# Substitutions in a minibinder against a Pedobacter HTH cro/C1-type domain-containing protein

The target is an HTH cro/C1-type domain-containing protein from Pedobacter.

Target sequence: MTDTIKHIDKLKGLEPKDLAKLETGAKLYLRHSNISFHVVSSDANGLMIRTTQGKHLSGNYADEVKLIELTRDLFGVLPGKPVIAVQPLIYTPVLVDIVDAKWIKEKMAKHRIQIEDIVADTGIEKTSLSAWINGTRLMTQPVKAMFYFIFTDRESKGK

Starting binder sequence: NPFKELFYYARNMTLEEFMEYLREMVEEDESFTPGDLDKLASFLYRKFQRYFKSGKFPELLLQ

The two are predicted to dock like this:
């Protein structure tokens, strides 16, 4: 079966008609907008759902409010299982371009920071850091955020 | 702004939830070691908690 709703097994006691409706709606969101859903928790108080949008050729992306709204609309049809929280994971393509190996090397030279200083700040293995800094390993968004934070914190402290 | 997205999620999650979020986000990166992932998550979470406590938000998060 497709992974349009991850951990759907946490939704106990669903009637087949409710499950089919939920899966049909989730498949449309995945197909049309690359939006997927993850059941984080389901307890007596209700549901926590994580809603993620991936890259989409249309270039049209939902903001946080829209992701929350469509999640509540989709899951809100389930009797006795109110959505009490949504964790929206928007897609933000502009933000991945600012940090690259060149940017990092420039910042390290400017602030006279060596790899060992970054190891001390982060605890991350030197070989992993070196691979990102040399450009032999692609950086995911959280890794780029880490490097950005390392250098912008130093700049904002005013040396 | 990569900090805006991560800041929002760190505000609404425990450390354990934030670690799981990052594992799912980088799951397809086969070269990413689990130990490095946990340290990355801890680093980011600690930085964002400092801003939560101070009430000050980095200028980058406001853009």
């Amino acid at each position: 079966m497709t992974d349009t709703i991850k951990h759907i097994d946490k939704l106990k006691g669903l009637e087949p008609k409710d499950l089919a409706k939920l899966e049909t709606g989730a498949k449309l969101y995945l197909r049309h907008s690359n939006i997927s859903f993850h059941v984080v928790s389901s307890d007596a108080n209700g549901l926590m759902i994580r809603t993620t949008q991936g890259k989409h050729l249309s270039g049209n992306y939902a903001d946080e409010v829209k992701l929350i709204e469509l999640t509540r609309d989709l899951f809100g049809v389930l009797p006795g299982k109110p959505v009490i929280a949504v964790q929206p994971l928007i897609y933000t393509p502009v933000l991945v371009d600012i940090v690259d190996a060149k940017w990092i090397k420039e910042k390290m030279a400017k602030h006279r920071i060596q790899i060992e200083d970054i190891v001390a700040d982060t605890g991350i293995e030197k070989t992993s850091l070196s691979a990102w800094i040399n450009g032999t390993r692609l950086m995911t968004q959280p890794v780029k955020a880490m490097f950005y934070f390392i250098f912008t914190d130093r700049e904002s402290k005013g040396k | 702004n990569p900090f805006k997205e991560l800041f929002y999620y760190a505000r609404n999650m425990t450390l354990e939830e934030f670690m799981e979020y990052l594992r799912e986000m980088v799951e397809e990166d086969e070269s990413f070691t689990p130990g490095d992932l946990d340290k990355l998550a801890s680093f980011l979470y600690r930085k964002f908690q400092r801003y939560f406590k101070s009430g000050k938000f980095p200028e980058l998060l406001l853009q």

All structures and binding effects described here are computational predictions, and none has been measured experimentally.

## 1. Glu24Gln

Glu24Gln is predicted to be neutral for binding, so the starting design remains the template, the best design so far. Neither side chain at this position in the binder's second helix makes steady contact with the target, which may explain why removing the charge matters little.

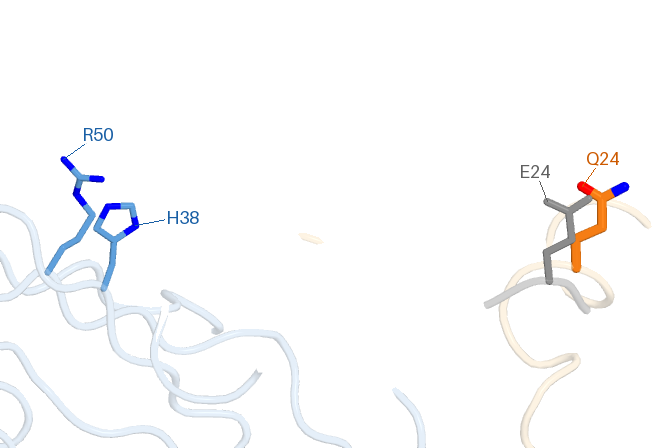
Glu24Gln near target His38 and Arg50, with the old side chain gray, the new one orange and target residues blue. Dashes in these pictures mark polar contacts in a single prediction; the text follows the consensus of the predictions, so the two can differ.

## 2. Tyr8Ile

On this prediction, Tyr8Ile would leave binding about the same, and the template stands. Neither residue engages the target from this site in the binder's first helix. The pose shifts, separating binder Leu60 from target Thr152 and binder Arg50 from the like-charged target Lys157.

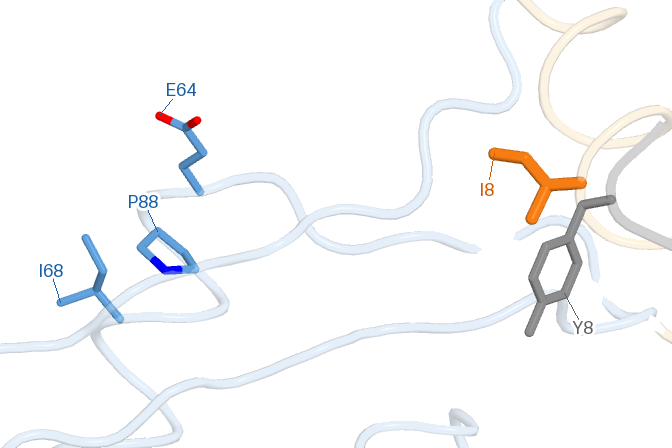
Tyr8Ile with target Glu64, Ile68 and Pro88.

## 3. Tyr8Arg

Tyr8Arg has a neutral influence on modelled binding and is not kept. Arginine also finds no lasting partner, suggesting that this template is indifferent to aromatic, aliphatic or positive side chains here.

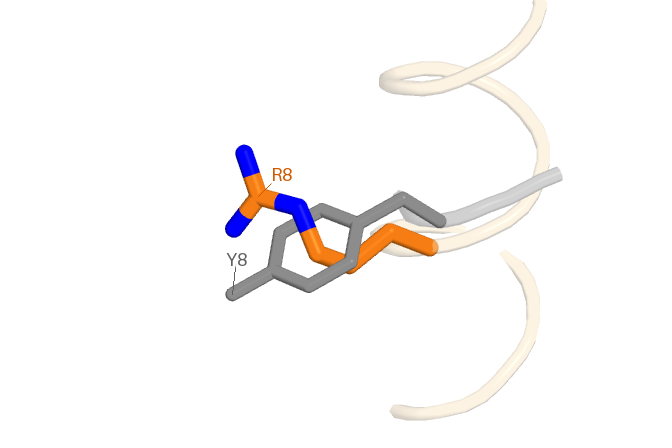
Tyr8Arg, with the old binder laid onto the new pose and no target residue close enough to draw.

## 4. Glu5Ala

Compared with the template, the Glu5Ala variant has equivalent predicted binding and is set aside. The glutamate only grazes target Ile90, so there may be little to lose, although the variant's pose is too uncertain to interpret.

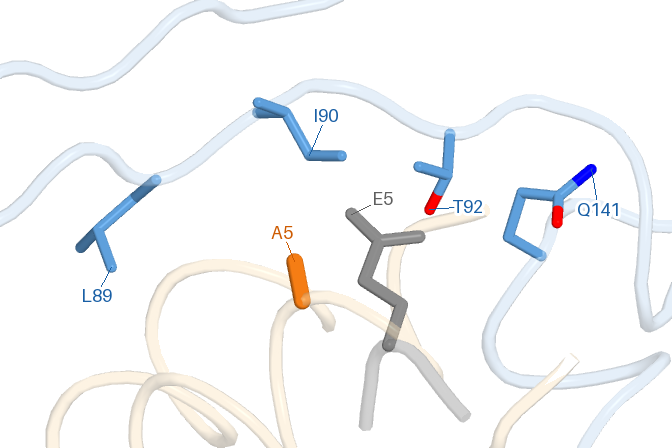
Glu5Ala with target Leu89, Ile90, Thr92 and Gln141.

## 5. Tyr21Glu

Tyr21Glu is predicted to be favorable for binding and gives a new template. Neither residue contacts the target steadily from the binder's second helix. The pose shifts, bringing binder Asn1 against target Val94 and parting binder Leu60 from target Thr152, but the contacts offer no clear explanation for the gain.

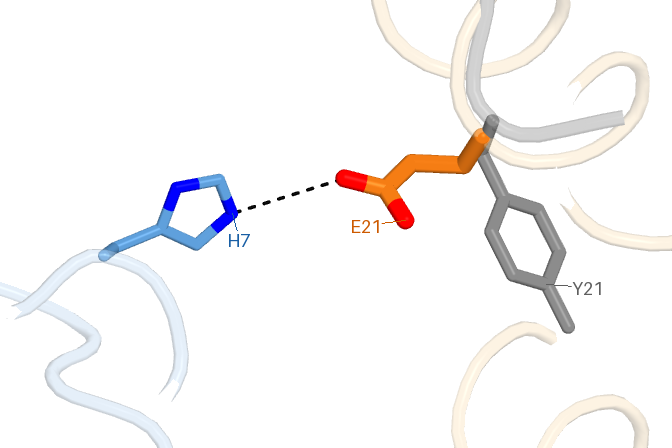
Tyr21Glu near target His7, with the old binder laid onto the new pose.

## 6. Phe3Tyr/Asp36Ser/Tyr51Phe

Phe3Tyr/Asp36Ser/Tyr51Phe would make binding weaker on this prediction, and is discarded. In the template, binder Phe3 lies against target Val96 and Ala145, and binder Tyr51 against target Phe149. Binder Asp36 hydrogen-bonds to target Ser128 and the Glu125 backbone. A hydroxyl in a nonpolar site or a shortened polar side chain could be costly, but the variant has no reliable pose and the substitutions cannot be separated.

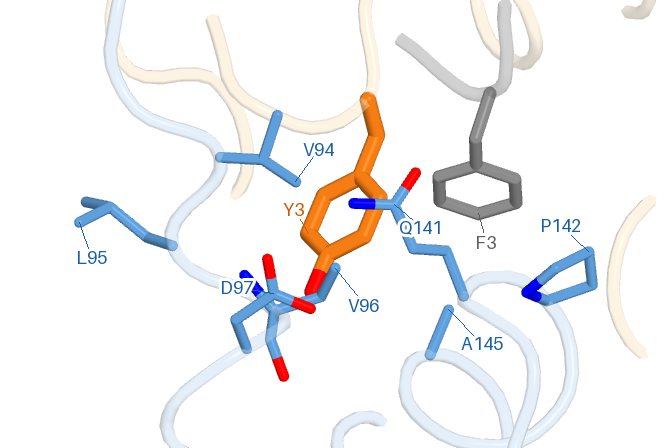
Phe3Tyr with target Val96, Gln141, Pro142 and Ala145, the variant laid onto the earlier pose.

## 7. Arg46Lys

Arg46Lys in the binder's third helix has no appreciable influence on computed binding, and the template stands. Arginine only brushes target Asp121, while lysine keeps the charge without any steady contact, so the position appears peripheral.

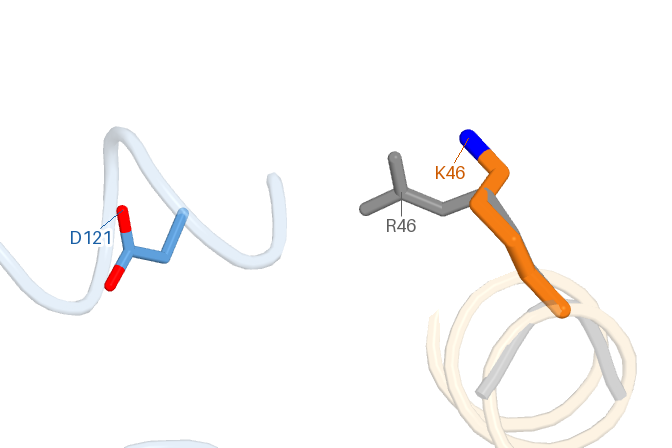
Arg46Lys beside target Asp121.

## 8. Leu40Phe

The Leu40Phe variant is judged worse than the template in predicted binding and is dropped. From the binder's third helix, leucine nestles against target Pro142, Val143 and Met146. A rigid ring may be too bulky for this hydrophobic site, though no dependable pose is available to confirm it.

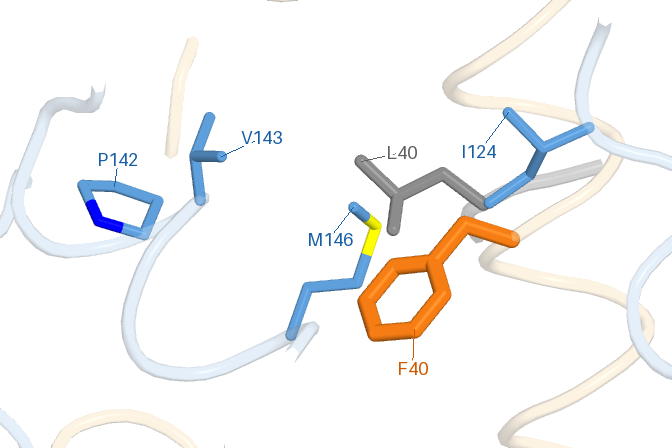
Leu40Phe with target Ile124, Pro142, Val143 and Met146.

## 9. Phe43Asp/Tyr51Phe/Pro58Ala

Phe43Asp/Tyr51Phe/Pro58Ala is strongly unfavorable for predicted binding and is rejected. Binder Phe43 covers target Thr122, Met146, Phe149 and Ile150, and binder Tyr51 also meets Phe149, whereas the loop residue Pro58 has no steady partner. Placing a carboxylate on this largely nonpolar patch is the likeliest cause, but the substitution is not isolated and the variant's pose is unresolved.

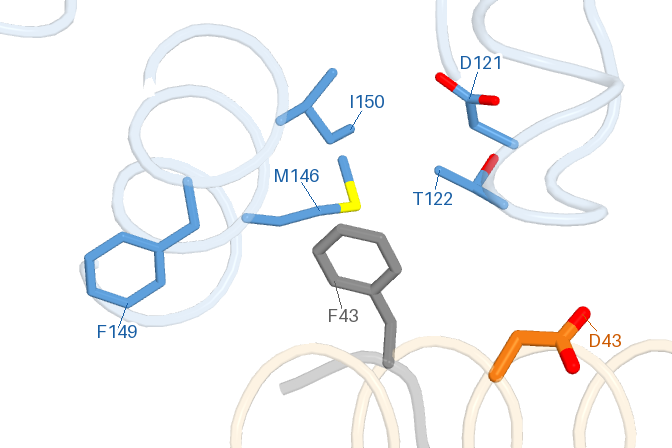
Phe43Asp with target Thr122, Met146, Phe149 and Ile150.

## 10. Tyr8Leu/Ser31Gly/Leu60Phe

On this prediction, Tyr8Leu/Ser31Gly/Leu60Phe would strengthen binding, and all three substitutions enter the template. Binder position 8 still lacks steady contact, and binder Gly31 uses its backbone to retain the hydrogen bonding that serine made with target Arg137.

In the binder's tail, Leu60 only skims target Leu95 and Tyr148. Phe60 instead rests against target Val96, Tyr148 and Phe149, and both it and binder Leu62 form backbone hydrogen bonds with target Leu95. The ring plausibly anchors the tail, although its share of the gain is not isolated.

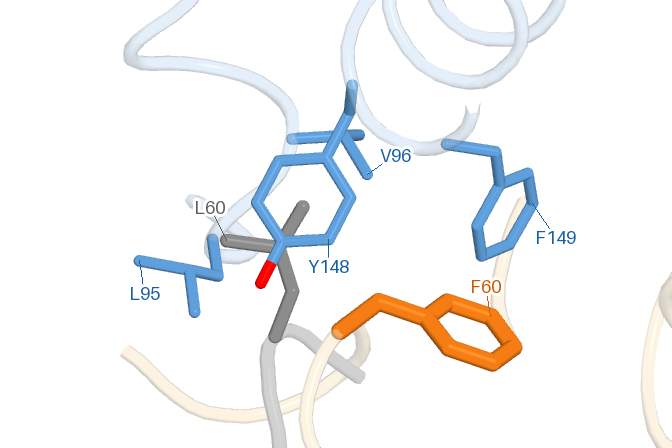
Leu60Phe with target Leu95, Val96, Tyr148 and Phe149, the old binder laid onto the new pose.

## 11. Lys39Leu/Leu40Met/Phe60Glu

Lys39Leu/Leu40Met/Phe60Glu strongly disfavors modelled binding and is not retained. Binder Leu39 adds target Ile124 to the lysine's contact with Gly123, and binder Met40 keeps the leucine's partners. Binder Glu60, however, touches only target Leu95, and the tail's backbone bonding to that residue disappears. A charge in place of the ring may release the tail, though the other substitutions could contribute.

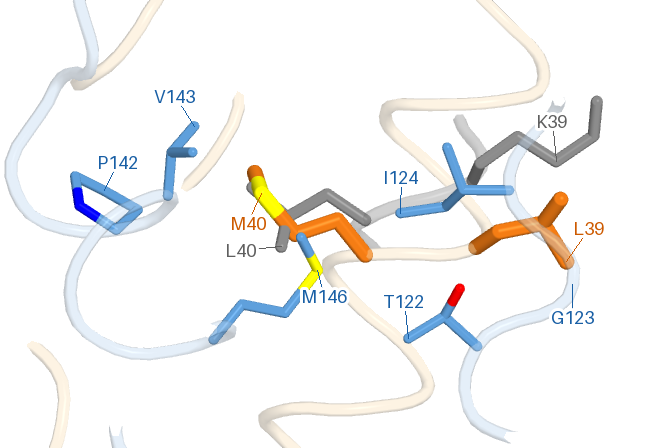
Leu40Met and Lys39Leu with target Gly123, Ile124, Pro142, Val143 and Met146.

## 12. Tyr9Val

The Tyr9Val variant has worse predicted binding than the template, so tyrosine stays. Neither residue contacts the target steadily, yet binder Asn1 loses its hydrogen bond to target Thr92, and binder Asp36 its packing against target Ile124 and Glu125. The effect may be indirect, as β-branched valine is a poor helix former.

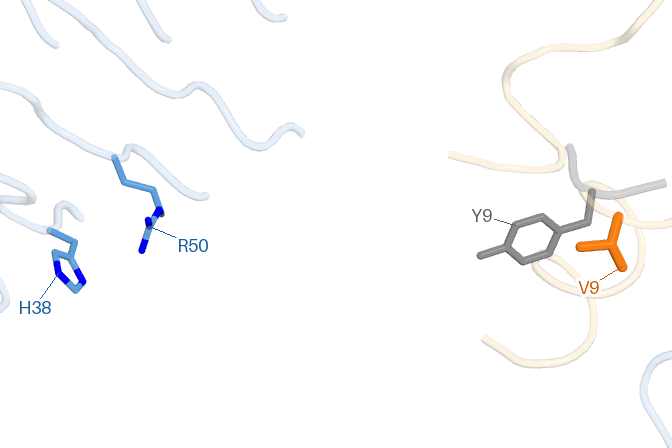
Tyr9Val near target His38 and Arg50.

## 13. Pro2Asp

Pro2Asp is favorable for computed binding and is carried forward. Aspartate gives up the proline's contact with target Thr52 and gains none itself. Nearby, binder Lys4 replaces Asn1 in hydrogen bonding to target Thr92, and binder Glu5 forms a salt bridge with target Lys6. The benefit may come from this rearranged N-terminus, where aspartate could also stabilize the start of the helix.

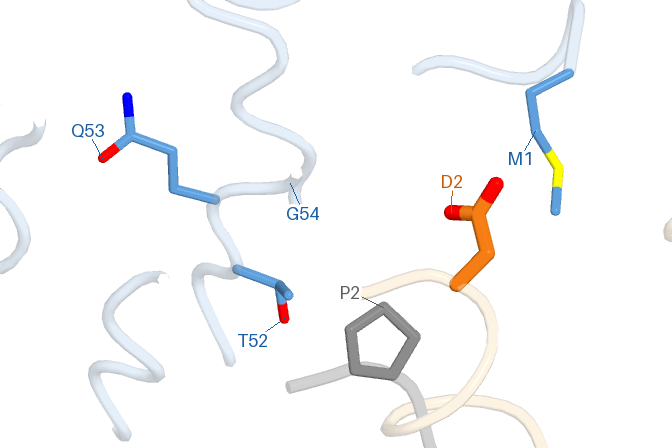
Pro2Asp with target Met1, Thr52, Gln53 and Gly54.

## 14. Lys39Leu/Phe43Trp/Phe60Met

Lys39Leu/Phe43Trp/Phe60Met would make predicted binding much weaker, and the template stands. Binder Leu39 again reaches target Ile124. Binder Trp43 keeps the phenylalanine's partners and adds a hydrogen bond to the target Asp121 backbone, while binder Met60 preserves the tail's packing and backbone bonds. Binder Phe3 loses target Val96, but the contacts do not account for so large a decline. Lys39Leu recurs from step 11, though it is never tested alone.

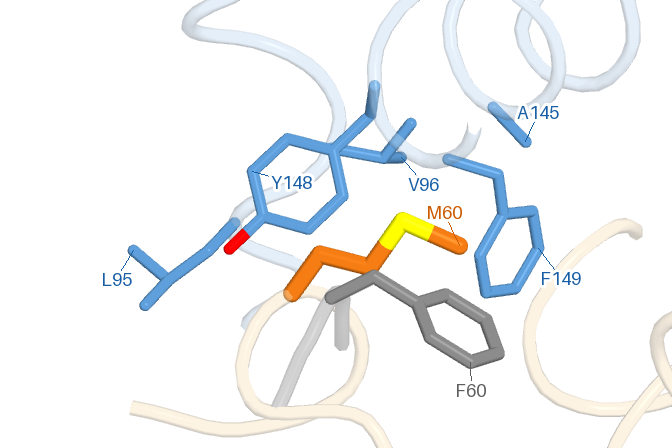
Phe60Met with target Leu95, Val96, Ala145, Tyr148 and Phe149, the old binder laid onto the new pose.

## 15. Glu5Gln/Phe43Met/Tyr51Val

Glu5Gln/Phe43Met/Tyr51Val markedly disfavors predicted binding and is discarded. Binder Gln5 trades the salt bridge with target Lys6 for a hydrogen bond to target Thr52. Binder Met43 retains only target Met146, and binder Val51 falls short of target Phe149. Removing both rings from around Phe149 probably matters, and binder Phe60 also loses its hold on target Val96.

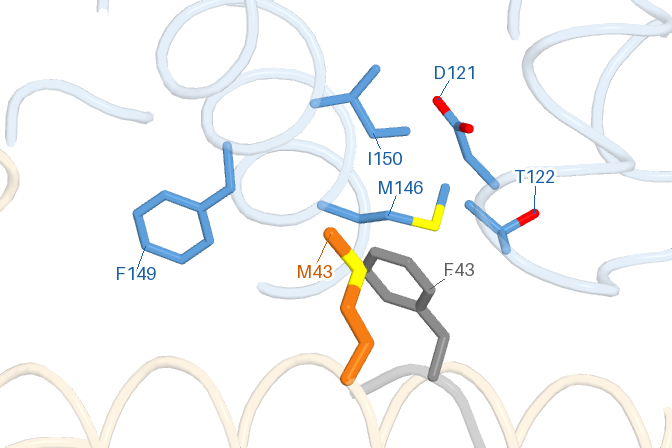
Phe43Met with target Thr122, Met146, Phe149 and Ile150.

## 16. Lys4Glu/Leu8Glu/Phe48Tyr

The Lys4Glu/Leu8Glu/Phe48Tyr variant is judged far worse than the template in modelled binding and is dropped. Binder Lys4 hydrogen-bonds to target Thr92 and lies along Val94, whereas glutamate scarcely reaches Thr92. Binder Glu8 turns the leucine's packing against target Arg50 into a salt bridge, and binder Tyr48 keeps the contact with target Phe149. The tail also loses some backbone bonding. The new salt bridge evidently does not compensate, though no single substitution can be blamed.

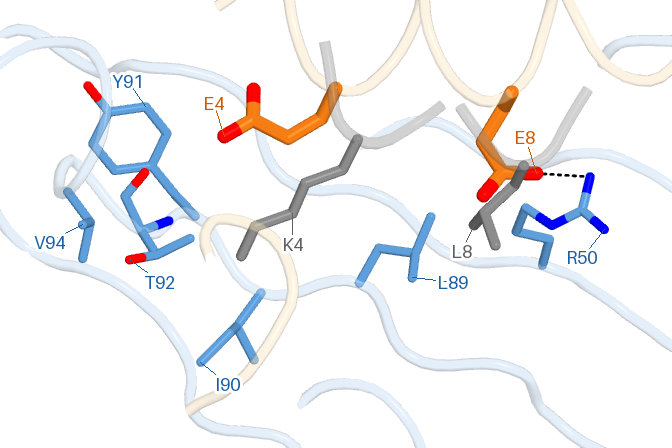
Lys4Glu and Leu8Glu with target Arg50, Thr92 and Val94.

## 17. Glu5Ala/Lys39Asn/Leu62Val

Glu5Ala/Lys39Asn/Leu62Val is predicted to be favorable for binding and becomes the template. Binder Ala5 gives up the salt bridge with target Lys6, and binder Val62 keeps the backbone bond to target Leu95. Binder Asn39 still touches target Gly123 and adds a hydrogen bond to its backbone. A short amide suits such an exposed main chain, but the gain belongs to the combination.

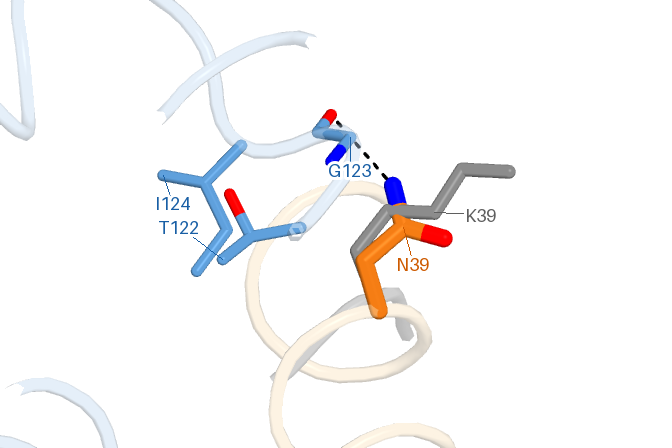
Lys39Asn with target Thr122, Gly123 and Ile124.

## 18. Phe60Gln

On this prediction, Phe60Gln would make binding much weaker, so phenylalanine stays. Glutamine touches only target Leu95, losing the packing against Val96, Tyr148 and Phe149, and the tail's backbone bonds to the target vanish. Binder Leu61 moves onto the two aromatic residues without rescuing the design. This isolated substitution suggests that the tail needs a hydrophobic anchor, consistent with Met60 preserving the contacts that Glu60 loses.

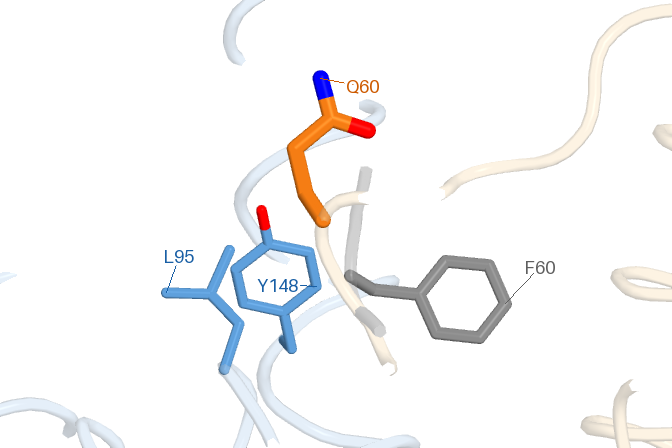
Phe60Gln with target Leu95 and Tyr148, the old binder laid onto the new pose.

## The final design and the target's preferences

The best design is that of step 17, Pro2Asp/Glu5Ala/Tyr8Leu/Tyr21Glu/Ser31Gly/Lys39Asn/Leu60Phe/Leu62Val. Its predicted binding is far better than that of the starting design, and its interface is modelled with confidence.

Final binder sequence: NDFKALFLYARNMTLEEFMEELREMVEEDEGFTPGDLDNLASFLYRKFQRYFKSGKFPEFLVQ

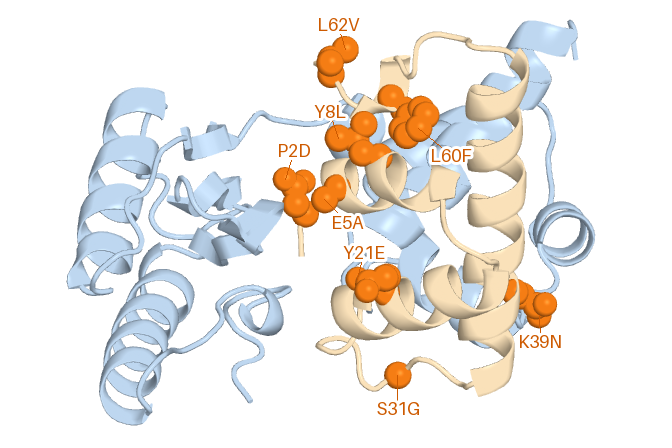
The final complex, with the target pale blue, the binder pale orange and side chains that differ from the start as orange spheres.

The predictions favor hydrophobic coverage of the target helix bearing Pro142, Ala145, Met146 and Phe149. The binder supplies Leu40 and Phe43 at the center, supported by Phe3, Leu22, Met25, Val26, Phe32, Leu44, Phe48 and Tyr51. Binder Phe60 extends this coverage to target Val96 and Tyr148, where the tail's backbone pairs with target Leu95 and Val96.

Around this core, the models favor polar partners. Binder Lys4 meets target Thr92, binder Glu21 now pairs with target Lys6, and binder Asp29 and Gly31 engage target Arg137. Binder Asp36, Asn39 and Lys47 reach target Ser128, Gly123 and Asp153, respectively. Binder positions 24 and 46 tolerate conservative changes.

The predictions most clearly disfavor glutamine at binder position 60, phenylalanine at 40 and valine at 9, each tested alone. Combined substitutions also argue, less directly, against replacing Phe43 or Tyr51, placing leucine at 39, or introducing glutamate at 4 or 60.